# A three-helix minibinder against an Intestinimonas RsiV family protein

Target, an RsiV family protein from Intestinimonas (possibly a single domain): MWKYICWKETLCREEEPVVELEFSVPLPVEQGRAEKRMGRYHARLAAVWYRRWTGDFYRAACGAWAWAREGGRPFWPWQARLSAELTYENDRICSLWMEGSERQGREEGRVVRTASTWTRRDGCPLTLGEICSGQRSWRRQALDQVEEGLRSMRREGVALWRDAERRAKAQFSPRRFYLTQDGLILYYPMGALGPVGSGILTFPLSTGMGHQNLDVYKIPEKV

Starting binder, 64 residues: MEETAFELFKAFLKKSAKAISAHNPFDPEDVFDSLQDRMRNNGFDDEEEEEEDKLLELLIKLLQ

Here is the predicted structure of the unmutated complex.
Amino acid sequence: MWKYICWKETLCREEEPVVELEFSVPLPVEQGRAEKRMGRYHARLAAVWYRRWTGDFYRAACGAWAWAREGGRPFWPWQARLSAELTYENDRICSLWMEGSERQGREEGRVVRTASTWTRRDGCPLTLGEICSGQRSWRRQALDQVEEGLRSMRREGVALWRDAERRAKAQFSPRRFYLTQDGLILYYPMGALGPVGSGILTFPLSTGMGHQNLDVYKIPEKV
Amino acid sequence: MEETAFELFKAFLKKSAKAISAHNPFDPEDVFDSLQDRMRNNGFDDEEEEEEDKLLELLIKLLQ
Repeated sequence: MWKYICWKETLCREEEPVVELEFSVPLPVEQGRAEKRMGRYHARLAAVWYRRWTGDFYRAACGAWAWAREGGRPFWPWQARLSAELTYENDRICSLWMEGSERQGREEGRVVRTASTWTRRDGCPLTLGEICSGQRSWRRQALDQVEEGLRSMRREGVALWRDAERRAKAQFSPRRFYLTQDGLILYYPMGALGPVGSGILTFPLSTGMGHQNLDVYKIPEKV
Repeated sequence: MEETAFELFKAFLKKSAKAISAHNPFDPEDVFDSLQDRMRNNGFDDEEEEEEDKLLELLIKLLQ
């Protein structure tokens, strides 16, 4: 079972708000080594974001605040949010993502998604290759499906870079995936395949990819 | 209880952030990849794990 630590914090300069923080961090609540490993991972990722937001992000926000104050201009506190979603769970594995998002005053925000999939027995992170180990050409098949997804997106009018297909191959990561009840989802970072306004692009893989192997996948012993 | 959990979580964050302070530009995916590699190779220090485990145990108790 997973629970979320949720809290908000306002960072101030001279008692005026300059950054508003919101955290939602997933932690497994059962006792066990696997649960502690998964919990530590998510807490450490939260620490990466916390350090940025209380450090360089806060300092930049204070600069913007000071500039606005000197000129008699309005200032809107900068926003920072860490959120998460459990996307799949059974008795052998769990899959989820975390997203760090930032907004500088009223400017358009940016988002970074980091997904992870775990064995429940050992708290071991899985790669796409391990999930798809019963399929010899899984990488090529995954990229073929991404390319088909890009063609479909173009037909639907999604803004993509002219060379999105080349970028998809060059920037492919076997770690940028998560599982859902309906199957395996690949994703690319914001800006990788299209302009920032197109967001984080996702590519559902066919039902024959990956998810069937989750019930029979044997996790390698410690290396 | 939520105030105590918040302070304990904040203490964990400060400790964990100190351990990663040697990293250069902010790159959450690079940290993500590095953490997963360490866990796959069982690369977490046992003493470091024990200290973090204690903090996580306290956090979980406060959430229950």

The site centres on an arginine-rich target helix, running roughly from Arg33 to Arg52. Binder helix 1 lies against this helix and the target's Ile5 and Trp7. Helix 2 covers the target's Tyr41 and reaches its Pro125 and Arg175, while helix 3 runs past its Arg40 toward Val29.

Nothing here is measured: every structure and every effect on binding is a prediction. Each variant is built on the working design, the best binder so far, and compared with it.

## Contacts along the three helices

D33S removes a helix 2 aspartate that holds the target's Arg175 through packing, a salt bridge and a backbone hydrogen bond. Modelled in the complex, the variant seems no different as a binder, and it is not kept. Serine retains only the packing, so the polar bonds look dispensable, perhaps because the binder's Asp37 also pairs with that arginine.

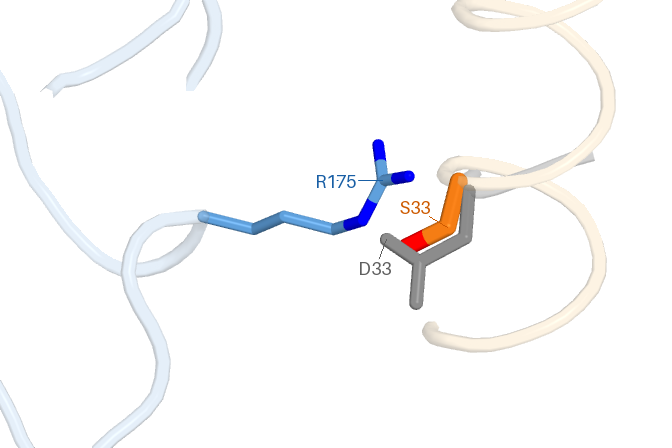
D33S beside the target's Arg175, with the old side chain gray, the new one orange and target residues blue. The close-ups each come from a single predicted structure, whose polar contacts are dashed; the text follows the consensus of the predictions, so the two can differ.

L59V shortens a helix 3 leucine resting on the target's Ile5. Predicted binding improves, and this becomes the working design. Valine only grazes Ile5, but nearby contacts rearrange: the binder's Leu56 moves from the target's Leu27 and Gly39 to Ala43, and its Ile60 picks up Leu27. The smaller side chain may let the helix settle differently.

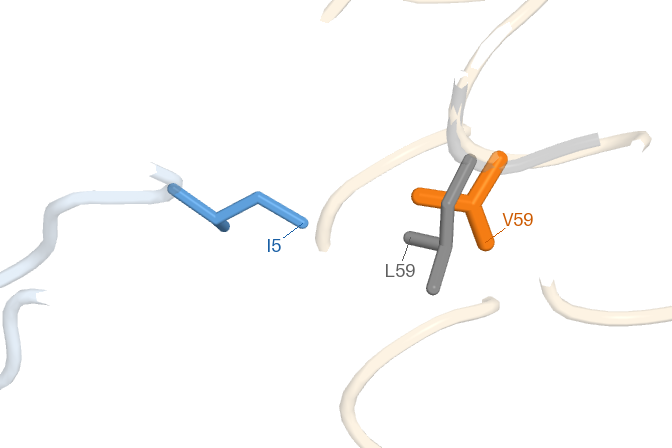
L59V next to the target's Ile5.

E29D and R40K come together in helix 2. Glu29 pairs with the target's Arg176, while the binder's Arg40 lies on the target's Pro125, hydrogen-bonds to its backbone and pairs with Glu130. The combination appears inconsequential for predicted binding and is dropped. Aspartate preserves its salt bridge, whereas lysine keeps only the packing, suggesting that the lost polar bonds are not critical in this combination.

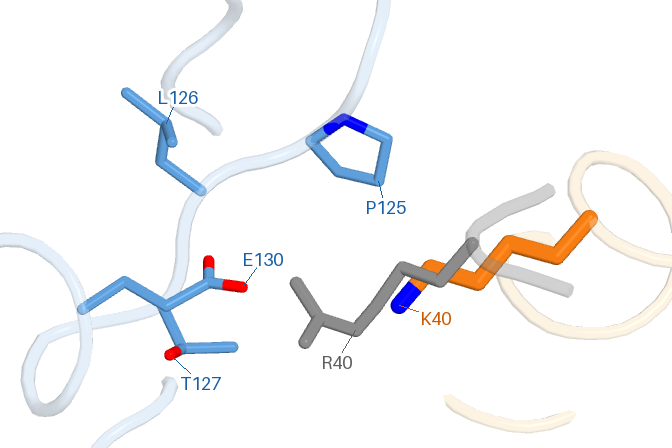
R40K with the target's Pro125, Leu126, Thr127 and Glu130.

F9D replaces a helix 1 phenylalanine nestled among the target's Ile5, Trp7, Val25 and Ala43. The variant is predicted to be a far weaker binder and is discarded. It has no reliable modelled pose, so its contacts cannot be read. Most likely, losing the ring and putting a carboxylate in a hydrophobic pocket removes a main anchor.

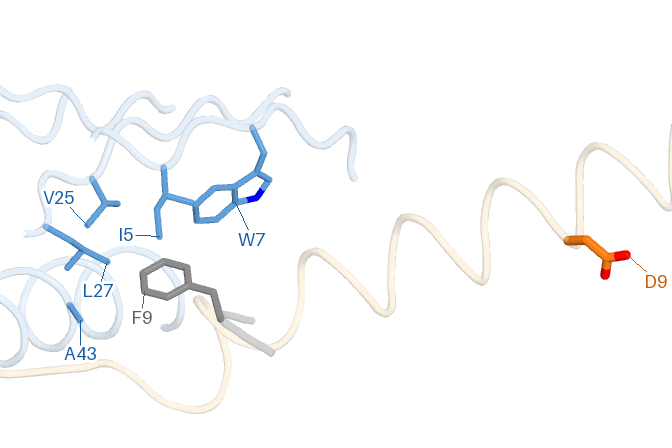
F9D, laid onto the earlier design's pose, among the target's Ile5, Trp7, Val25, Leu27 and Ala43.

## Helix 3 and the loops

D45Q alters a loop aspartate that just brushes the target's Arg40, and the accompanying I60F enlarges a residue touching the target's Leu27 and Val29. Computed binding is essentially unchanged, so neither is carried forward. Gln45 finds no lasting partner, while Phe60 keeps Leu27 and trades Val29 for the target's Lys36 and Gly39. There seems to be room for a ring, without evident benefit in this pairing.

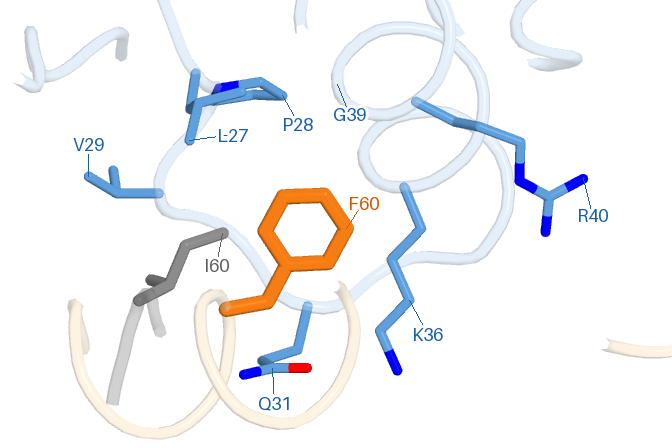
I60F with nearby target residues, including Leu27, Val29, Lys36 and Gly39.

L56A trims a helix 3 leucine lying against the target's Arg40 and Ala43. This appears detrimental to binding in the model and is rejected. Alanine makes no stable contact, and the binder's Ile60 loses the target's Val29. New salt bridges nearby evidently do not make up for the missing hydrophobic bulk.

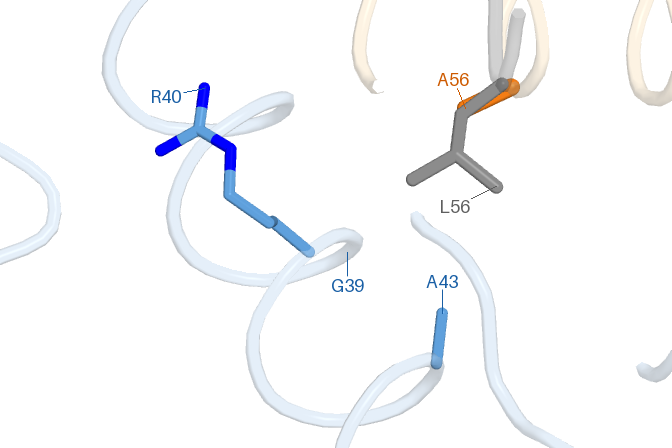
L56A facing the target's Gly39, Arg40 and Ala43.

A22R changes a residue in the first loop that has no consistent target contact. The modelled variant is seemingly a stronger binder and becomes the working design. Arginine finds no steady partner either. In the other loop, the binder's Gly43 gains a backbone hydrogen bond with the target's Arg33, and Asp45 pairs with the target's Arg40. The contacts do not explain this distant effect.

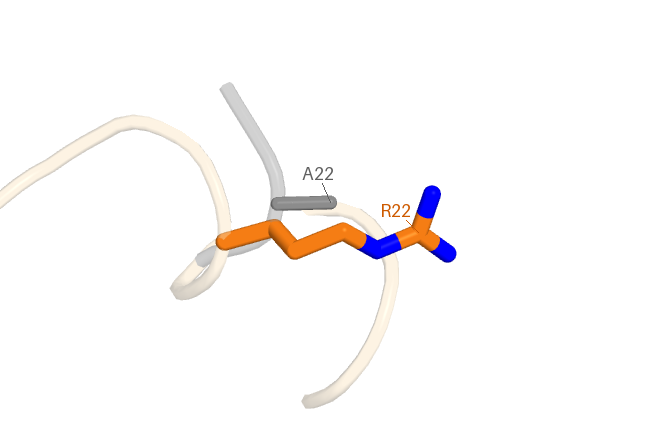
A22R, with no target residue close enough to be drawn.

E52L replaces a helix 3 glutamate that packs against the target's Arg40 and forms a salt bridge with its Arg44. Predicted binding is reduced, and the mutation is dropped. Leucine scarcely reaches Arg44, and the new Gly43 hydrogen bond disappears. This basic surface probably needs a countercharge more than another hydrophobic group.

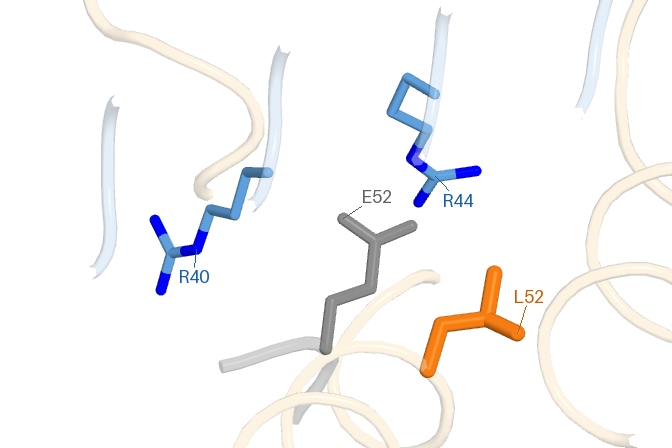
E52L beside the target's Arg40 and Arg44.

E49V, one turn earlier, removes a glutamate that leans on the target's Arg40 and bridges to both it and Arg44. The change appears detrimental to computed binding and is not kept. Valine still touches Arg40 but forms neither salt bridge, again suggesting that charge matters on this face.

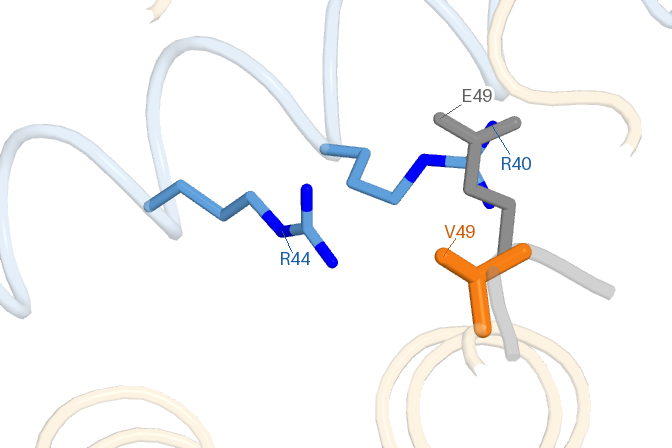
E49V beside the target's Arg40 and Arg44.

## Helices 1 and 2 along the target helix

P28A replaces a proline near the start of helix 2 that sits on the target's Trp49. The variant is predicted to be a stronger binder and becomes the working design. Alanine has no steady contact, but the binder's Phe26 exchanges the target's Arg52 for Val111. The binder's Arg22 now pairs with the target's Asp56, though close to its like-charged Arg59. Removing the proline may free the preceding loop to reposition.

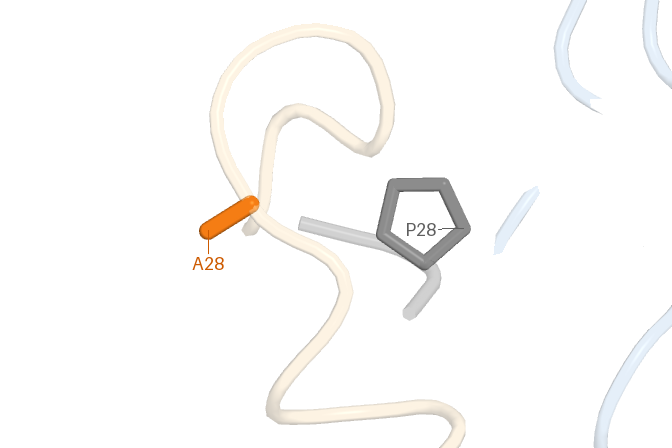
P28A, with the old binder laid onto the new pose and no target residue near enough to draw.

A17L enlarges a helix 1 alanine that meets the target's Arg51 through packing and a backbone hydrogen bond. Modelled binding falls sharply, and the variant is discarded. Leucine touches the target's Ala47 and Arg51, but the hydrogen bond goes, as do the contacts of binder Lys14 with target Tyr50 and binder Ile20 with target Ala47. The extra bulk probably wedges the helices apart.

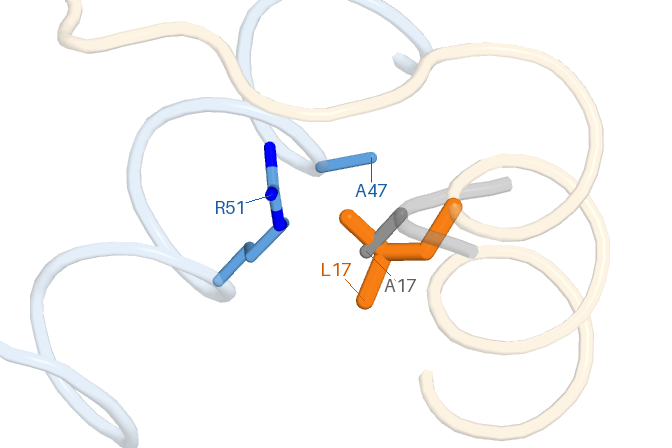
A17L against the target's Ala47 and Arg51.

M39I changes a helix 2 methionine lodged among the target's Arg37, Arg40, Tyr41, Trp118 and Pro125, with a backbone hydrogen bond to Arg37. It appears highly detrimental to predicted binding and is rejected. Isoleucine loses that bond and no longer touches Arg40 or Pro125. The pocket seems to need methionine's long, flexible chain, which a shorter, β-branched one cannot imitate.

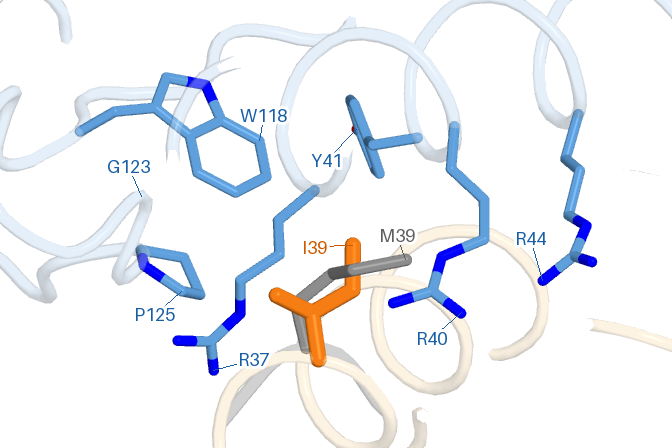
M39I among target residues including Arg37, Arg40, Tyr41, Trp118 and Pro125.

## The loops and the face of helix 2

S21P and D45E alter both loops. Ser21 lightly touches the target's Arg51, and Asp45 now pairs with the target's Arg33 and Arg40. The modelled variant is seemingly a stronger binder, and both mutations enter the working design. Pro21 accepts a backbone hydrogen bond from Arg51, Glu45 keeps both salt bridges, and the binder's Asn42 gains a hydrogen bond with Arg33. A stiffer loop or a longer acid could each help, but their effects cannot be separated.

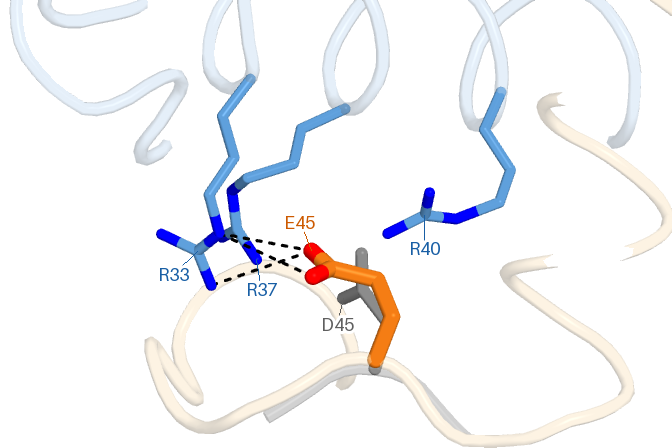
D45E with the target's Arg33, Arg37 and Arg40.

F6I and F32A remove two aromatic rings. Phe6 touches the target's Ile5 and Cys6, and Phe32 covers its Leu45, Val48, Trp49 and Thr114. Predicted binding improves, and both are carried forward. Ile6 contacts Ile5 and Trp7, while Ala32 retains Leu45 and Thr114. The binder's Phe26 and Ala28 take over Val48 and Trp49, respectively, and its Gln36 hydrogen-bonds to the target's Tyr41. Helix 2 may sit closer without the ring, though neither mutation can be credited alone.

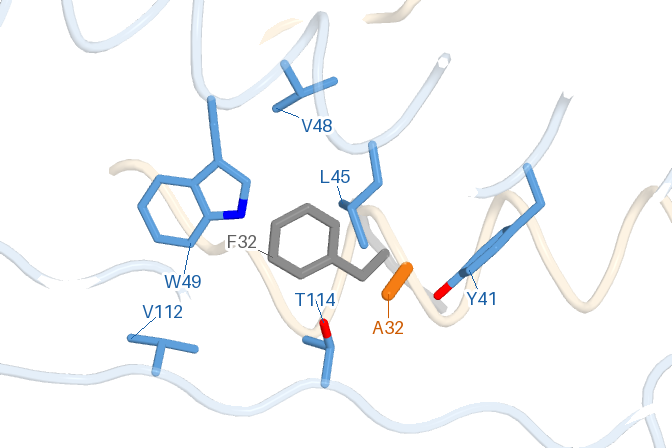
F32A with target residues including Leu45, Val48, Trp49 and Thr114.

L35D and D37Q both fall in helix 2, where Leu35 rests on the target's Tyr41 and Arg44, and Asp37 pairs with its Arg175. Together they appear severely detrimental to modelled binding and are discarded. Asp35 keeps only Tyr41, and Gln37 hardly reaches Arg175. Burying a charge in place of leucine is the likelier cause, since D33S gave up an Arg175 salt bridge at no evident cost, but the pair leaves this unproven.

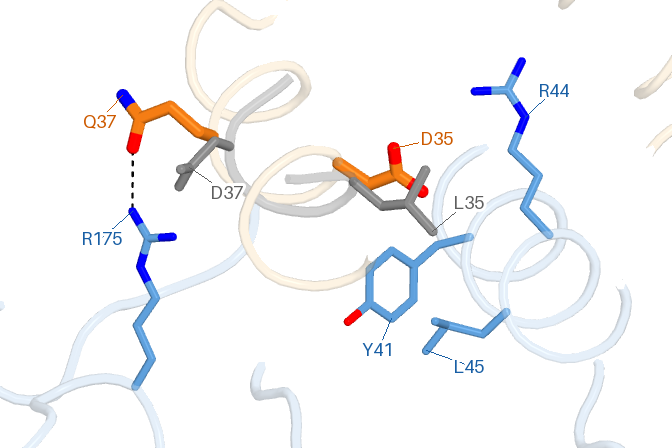
L35D and D37Q with the target's Tyr41, Arg44, Leu45 and Arg175.

## What the target asks of a binder

The best design carries F6I, S21P, A22R, P28A, F32A, D45E and L59V. It has a confidently modelled interface and is predicted to bind far better than the starting binder.

Final sequence: MEETAIELFKAFLKKSAKAIPRHNPFDAEDVADSLQDRMRNNGFEDEEEEEEDKLLELVIKLLQ

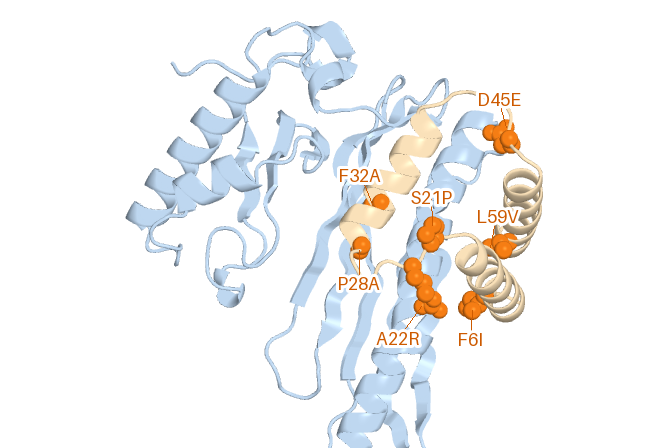
The final complex, with the target pale blue, the binder pale orange and side chains that differ from the start as orange spheres.

The predictions favor hydrophobic anchors of the right shape: an aromatic ring at binder position 9 beside the target's Trp7, methionine at 39 between its Tyr41 and Pro125, leucine at 56 and probably leucine at 35. They favor a small residue at 17, and acids at 49 and 52 facing the target's Arg40 and Arg44. The peripheral salt bridges from binder positions 33 and 40 seem less important.

More bulk is not always preferred, since valine at 59, alanine at 28 and the pairing of Ile6 with Ala32 all improve predicted binding. The models argue against charge in the hydrophobic pockets, crowding at 17, β-branching at 39, trimming 56 to alanine, and replacing the helix 3 glutamates at 49 and 52 with hydrophobic residues.